# Nanobody design against a DUF4224 domain-containing protein

Target, a DUF4224 domain-containing protein from Betaproteobacteria: MSSIRINKEELIELTGKQQTSAQVKWFKQHLNINIACDAKGPILNHAIYSELLKKQYGLIPEAPNAVKRPQVILRN

Starting nanobody (VHH): QVQLVESGGGLVQAGGSLRLSCAASGYTSNINMMGWFRQAPGKEREGVAAMQLVLGILLYADSVKGRFTISRDKGKNTVYLQMDSLKPEDTATYYCAAAKIPGTGRGDAQWGQGTQVTVSS

Here is the predicted structure of the unmutated complex.
């Protein structure tokens, strides 16, 4: 039920970045997500990451009402 | 700079099984994802199954979950797709894909030439 947090060593290997700020930038650049951090770095668990990958790899059907739009919407 | 070679396609009756292989060669050191897409005539290419190689995460489209299994050789950049309980709707050209960055739809993904899978009733 609960998901295991992706740890520091895994984050380094996954992103190729040692610094937390660089890891956050990497996730924004490549996955278009804003990752929150704590003292251990980016807060991300395996379950959430798996869902992001399924969407990025095209394993989840698009929503029925998807519409072509300019990608200029910024989210906080 | 990565070459992908698929094999294992063929003709099989509904309910049968096939095992696809995809071997990666060349500059493979930064491959982050390997997986399988398929495309039937008149349809868009769709994702089937994938493995995130750093964390060993396995991903499946809902339509194949429980019937298909993705796996890899230890120490090699070869992935397999075991396809069981095949249905006519699984008929498609199956493509192996490899990417350094997680995500689809980017032009830097490498694709194999495809292998035909045909499932007859």
């Amino acid at each position: 039920m609960s998901s295991i947090r992706i740890n520091k060593e895994e984050l380094i290997e996954l992103t190729g970045k040692q610094q937390t700020s660089a890891q956050v930038k990497w996730f924004k650049q490549h996955l278009n997500i804003n990752i929150a951090c704590d003292a251990k770095g980016p807060i991300l668990n395996h379950a959430i990451y798996s869902e992001l990958l399924k969407k990025q790899y095209g394993l989840i059907p698009e929503a029925p009402n998807a519409v072509k739009r300019p990608q200029v919407i910024l989210r906080n | 700079q990565v070459q992908l070679v698929e094999s294992g396609g063929g003709l099989v009756q509904a309910g049968g099984s096939l095992r696809l292989s995809c071997a990666a060669s060349g500059y493979t050191s930064n491959i982050n994802m390997m997986g399988w897409f398929r495309q039937a005539p008149g349809k868009e290419r769709e994702g089937v199954a994938a493995m995130q190689l750093v964390l060993g995460i396995l991903l499946y489209a809902d339509s194949v979950k429980g019937r298909f299994t993705i796996s890899r050789d230890k120490g090699k950049n070869t992935v397999y797709l075991q396809m069981d309980s095949l249905k006519p709707e699984d008929t498609a050209t199956y493509y192996c894909a490899a990417a350094k960055i997680p995500g689809t739809g980017r032009g830097d993904a490498q694709w194999g030439q495809g292998t035909q899978v045909t499932v007859s009733s």

The site was a largely helical surface. The nanobody's CDR2 lay against target I6, E10, E13, L14 and the stretch from H46 to L59, while CDR3 reached target W26 and H30. CDR1, CDR3 and neighbouring nanobody residues surrounded target Y57. Numbering is sequential along each chain and follows no antibody scheme.

All structures and binding outcomes here were predicted by a model, and none was measured. Each candidate was built on and compared with the working design, the best one up to that point.

## 1. I101V

I101V in CDR3 left predicted affinity about the same. Valine rested against target H30 as isoleucine had, suggesting that the extra methyl group added little. The starting sequence remained the working design.

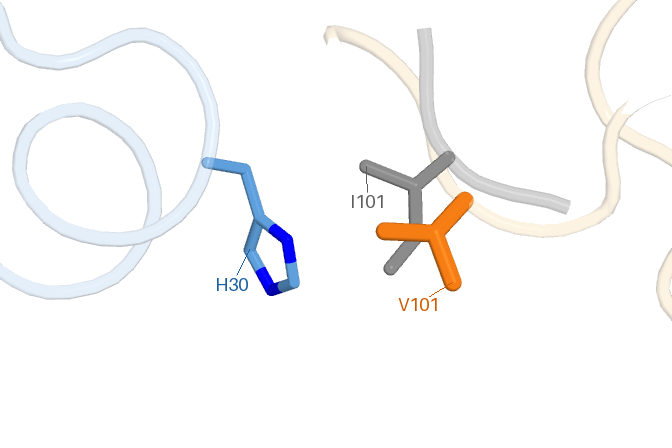
I101V beside target H30, with the old side chain gray, the new one orange and target residues blue. Throughout, dashed lines are the polar contacts of just the one model drawn; the discussion ignores those that don't recur across predictions.

## 2. L59P

With L59P in CDR2, predicted affinity was far lower. The leucine had nestled against target S50, L53, K54 and L59, and the mutant could not be placed reliably. Proline probably lost that packing and may have distorted the backbone. It was discarded.

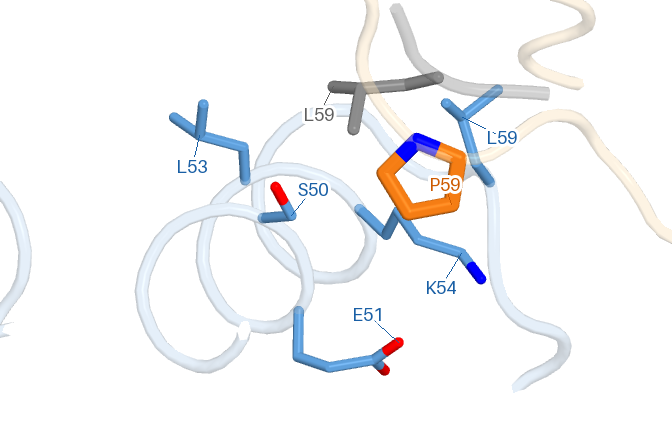
L59P laid onto the earlier pose, near target S50, L53, K54 and L59.

## 3. M34V, I101V and T104L

Combining M34V in CDR1 with I101V and T104L in CDR3 made little difference to predicted affinity. The pose moved, and position 34 lost its faint contact with target Y57. Nanobody V101 still met target H30, and L104 met target Y57 as threonine had. None of the mutations was kept.

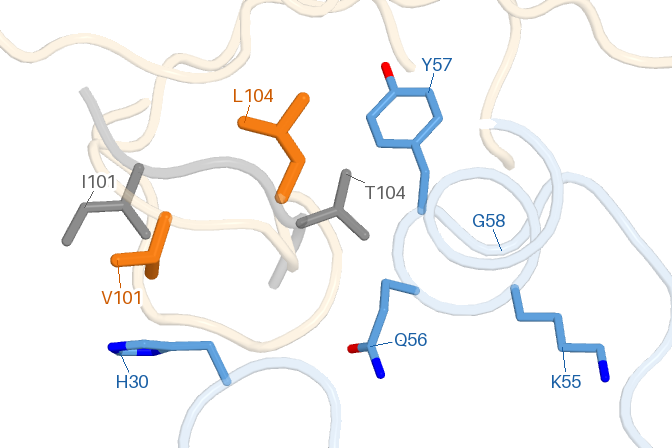
T104L and I101V with target H30, Q56 and Y57.

## 4. I57S, L59M and T104W

Predicted affinity was lower with I57S and L59M in CDR2 plus T104W in CDR3. No dependable pose emerged. Serine removed a hydrophobic partner of target Y49, methionine altered the group facing target L53, and tryptophan added bulk near target Y57. Any of these could have been responsible, and all were dropped.

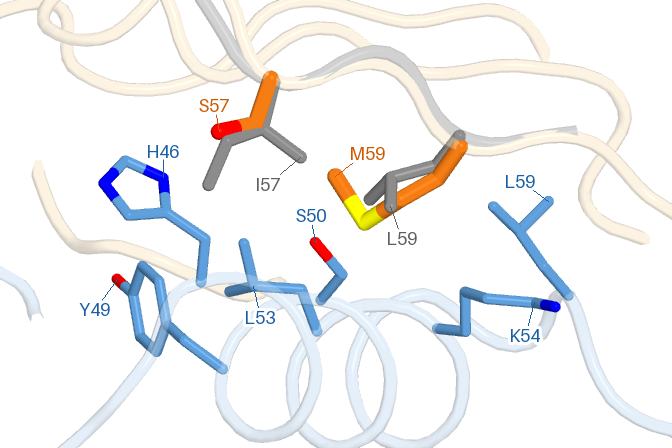
L59M and I57S laid onto the earlier pose, near target Y49, L53 and L59.

## 5. G103N

G103N in CDR3 gave essentially unchanged predicted affinity. Glycine had grazed target Q56 and Y57, and in a shifted pose asparagine only brushed target H30 and Q56. The added amide apparently found no useful partner, so glycine stayed.

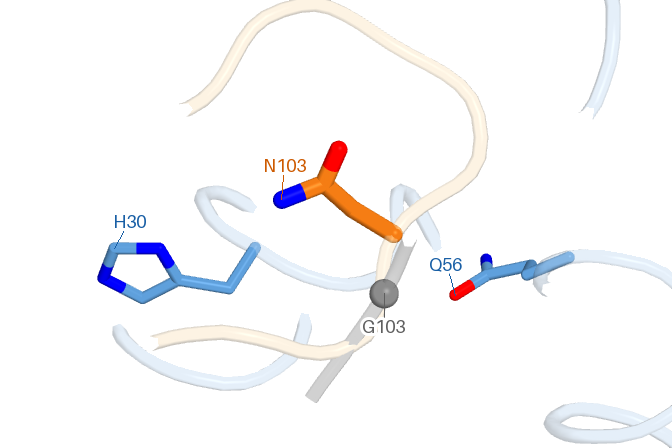
G103N with target H30 and Q56.

## 6. L55Y

L55Y in CDR2 resulted in lower predicted affinity. Leucine had sat among target I6, E10, H46 and Y49, whereas the tyrosine mutant's placement was uncertain. A large, rigid ring may have fitted poorly in that space. The mutation was set aside.

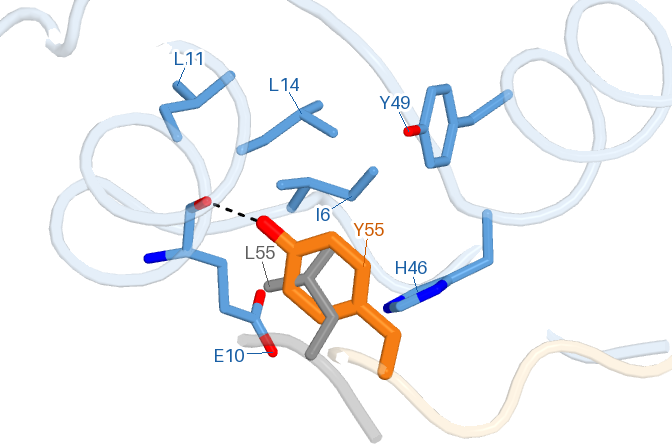
L55Y amid target I6, E10, H46 and Y49.

## 7. P102G

Predicted affinity held roughly level with P102G in CDR3. Proline had leaned on target W26 and L53, while glycine only skimmed target H30. The pose adjusted, perhaps compensating: nanobody I101 reached target W26, and nanobody A99 replaced A50 against target Y57. Proline was retained.

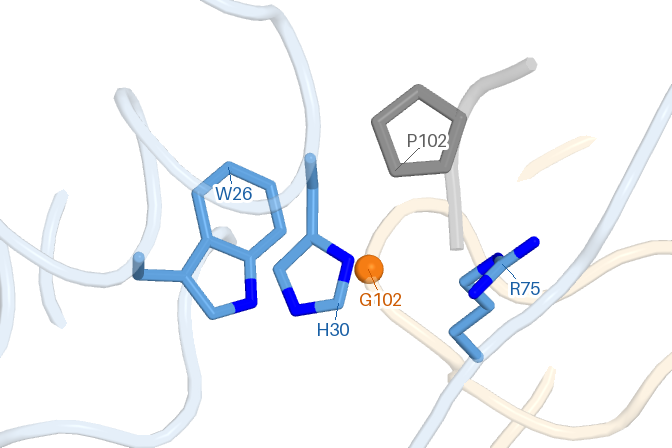
P102G near target W26 and H30, with the old binder laid onto the new pose.

## 8. I101T

I101T had little effect on predicted affinity. Threonine lay against target H30, as isoleucine and valine had, so this contact seemed to accept a branched side chain even with a polar hydroxyl. The working design did not change.

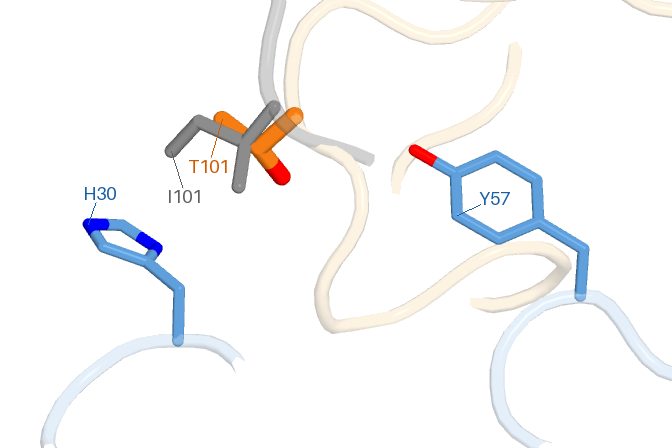
I101T with target H30 and Y57.

## 9. T104K

After T104K, predicted affinity was much as before. Threonine's packing on target Y57 gave way to a glancing lysine contact with target Q56, and nanobody A50 also lost touch with target Y57. Those contacts seemed dispensable, but lysine was not adopted.

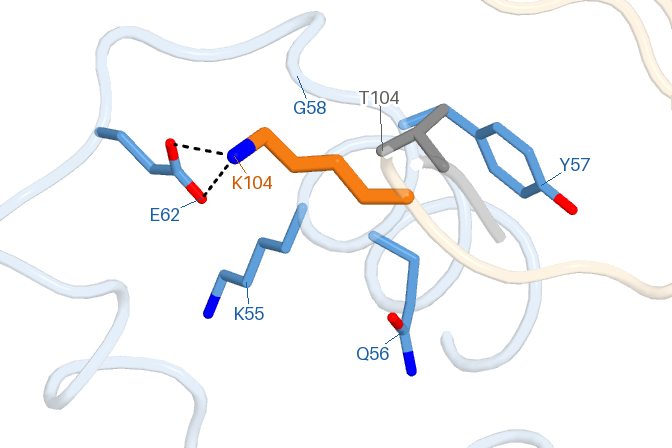
T104K near target Q56, Y57 and E62.

## 10. Q52L, I101L and T104L

Q52L in CDR2, together with I101L and T104L, made predicted affinity much lower. The original residues had touched target L53, H30 and Y57, respectively, and the mutant had no convincing pose. T104L had been tolerated in candidate 3, casting suspicion on the other leucines, though neither was tested alone. The set was rejected.

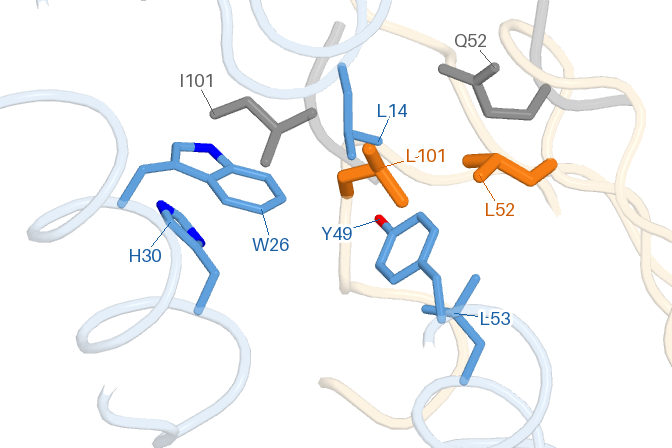
Q52L and I101L with target H30, Y49 and L53.

## 11. L55S

The L55S mutant had far lower predicted affinity. Its position on the target was unresolved. Small, polar serine probably could not replace leucine's packing against target I6, E10, H46 and Y49. Along with the tyrosine result, this pointed to a need for a medium-sized hydrophobic side chain, and leucine stayed.

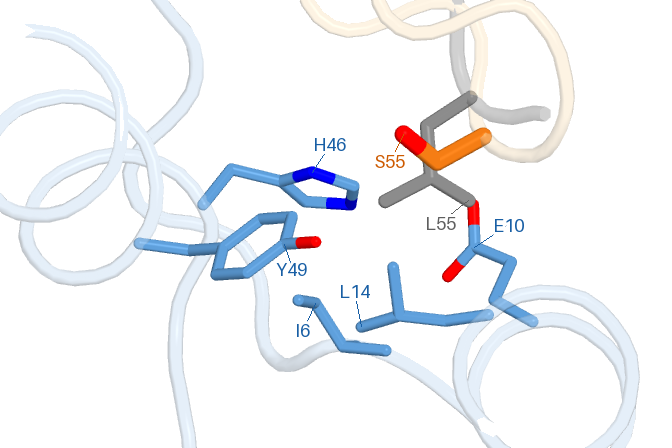
L55S among target I6, E10, H46 and Y49.

## 12. L59I

L59I produced no clear change in predicted affinity. Isoleucine gave up target S50 but kept target L53, K54 and L59. Unlike proline, it appeared to preserve the packing that mattered. It was not carried forward.

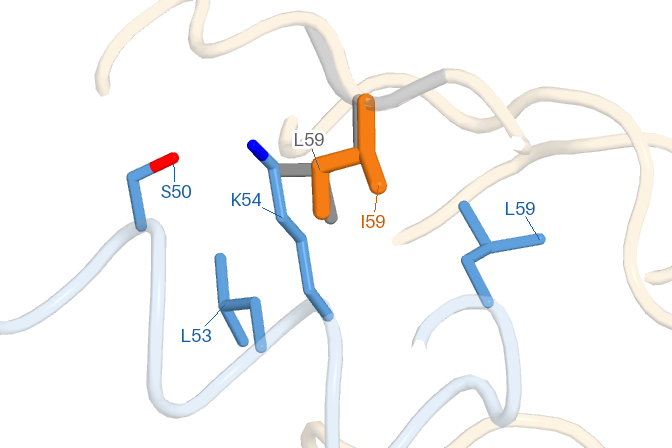
L59I against target S50, L53, K54 and L59.

## 13. Q52E, I101V and T104P

With Q52E, I101V and T104P, predicted affinity was higher. Glutamate kept glutamine's contact with target L53 and added target Y49. Valine touched target W26 as well as H30, while proline left target Y57 and only grazed H30 and Q56. I101V alone had been neutral, but the gain could not be assigned to any one mutation. This became the working design.

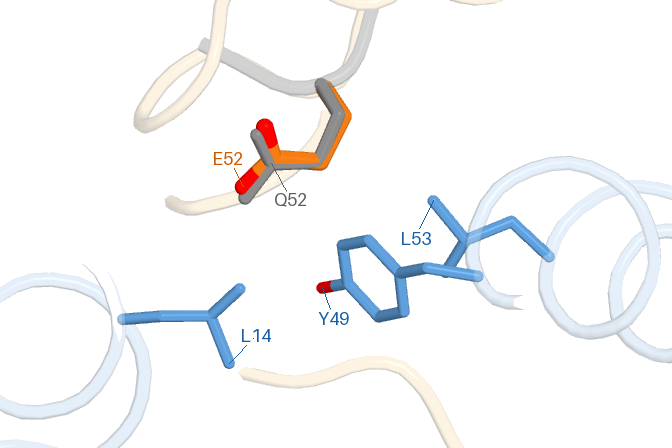
Q52E with target L14, Y49 and L53.

## 14. V54S, L55F and L59Y

The CDR2 mutations V54S, L55F and L59Y left predicted affinity far lower. The model gave no trustworthy pose. Serine replaced a valine that had covered target E13 and L14, while rings replaced the leucines facing target Y49 and L53. Lost packing and crowding were both plausible causes, and the working design stood.

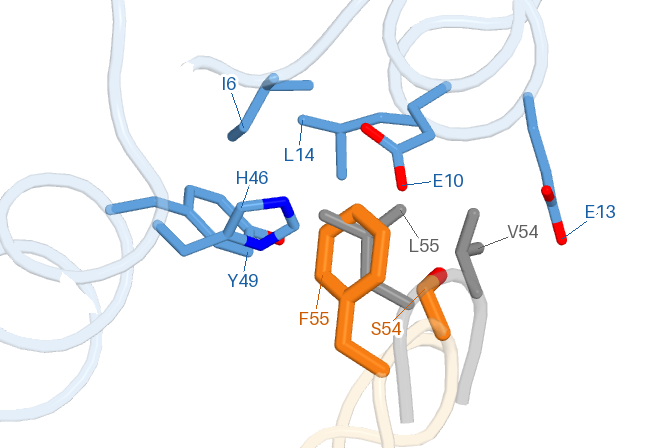
L55F and V54S with target I6, E13, L14 and Y49.

## 15. N32L

N32L in CDR1 gave higher predicted affinity. Asparagine had scarcely reached target L14, whereas leucine settled against both L14 and W26, probably a better match for these hydrophobic side chains. Nanobody E52 also gained a hydrogen bond to target Y49, and nanobody P102 gained contact with target H30. The mutation joined the working design.

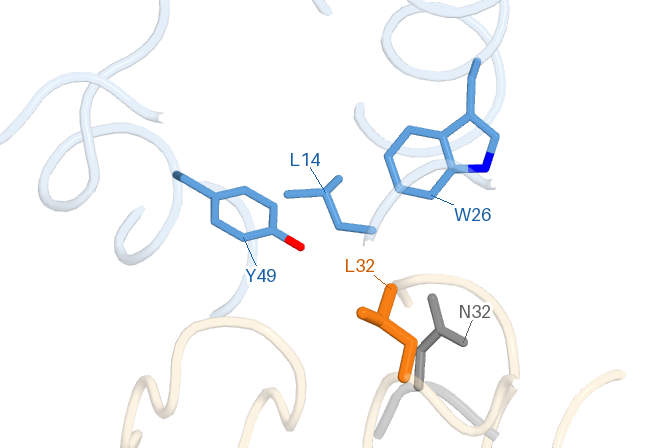
N32L beside target L14, W26 and Y49.

## 16. L55I

Predicted affinity was higher with L55I. Isoleucine kept target I6, E10, H46 and Y49 but released L14, which leucine had by then been touching. The pose shifted: nanobody I57 reached target L53, and nanobody L58 gained packing and a backbone-to-backbone hydrogen bond with target E62. Nanobody M33, F37 and L59 lost target L53, Y57 and S50, respectively.

The benefit may have come from this repositioning, allowed by a side chain of the same size but different branching. L55I was kept.

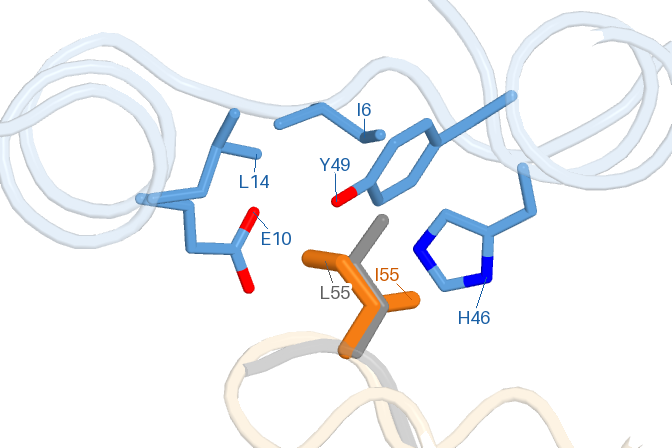
L55I with target I6, E10, L14, H46 and Y49, the old binder laid onto the new pose.

## 17. P104L

P104L led to lower predicted affinity. Proline had rested on target Q56, while leucine met target Y57 and the pose moved. Nanobody M33 switched from target Y57 to L53, and nanobody W36 and F37 engaged target Y57, but nanobody L58 lost its hydrogen bond and packing with target E62.

Leucine had been tolerated here in candidate 3, so its cost probably lay in disturbing the newer pose. Proline was retained.

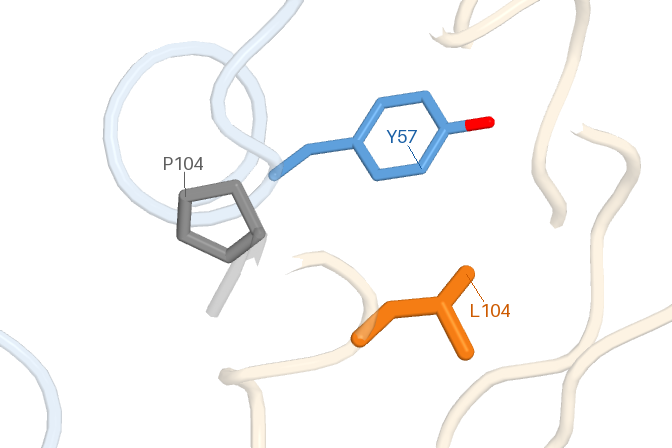
P104L near target Y57, with the old binder laid onto the new pose.

## The final design

Candidate 16 was the best overall, carrying N32L, Q52E, L55I, I101V and T104P. Its interface was modelled with confidence, and its predicted affinity was far higher than that of the starting nanobody.

Final sequence: QVQLVESGGGLVQAGGSLRLSCAASGYTSNILMMGWFRQAPGKEREGVAAMELVIGILLYADSVKGRFTISRDKGKNTVYLQMDSLKPEDTATYYCAAAKVPGPGRGDAQWGQGTQVTVSS

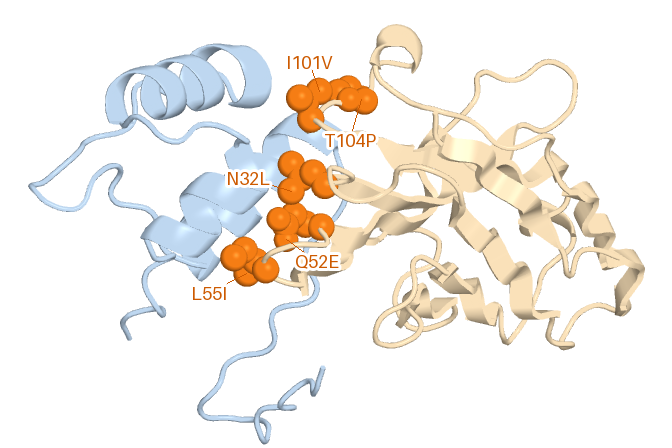
The final complex, with the target pale blue, the binder pale orange and side chains that differ from the start as orange spheres.

## What the target wanted from a binder

The predictions favored medium-sized aliphatic side chains along the target's helices. Nanobody position 55 did best with isoleucine against target I6, E10, H46 and Y49, position 32 with leucine against target L14 and W26, and position 59 with leucine or isoleucine near target L53 and L59. Nanobody V54 and I57 extended this surface, though neither was mutated alone.

Polar contacts complemented the packing. Nanobody E52 hydrogen-bonded to target Y49, and backbone hydrogen bonds joined nanobody L58, Y60 and G103 to target E62, I60 and Y57, respectively. CDR3 was more tolerant, accepting isoleucine, valine or threonine at 101 beside target H30, although the final pose preferred proline to leucine at 104.

The predictions argued against serine or tyrosine at nanobody position 55, proline at 59, and, more tentatively, changes that pulled CDR2 away from target E62.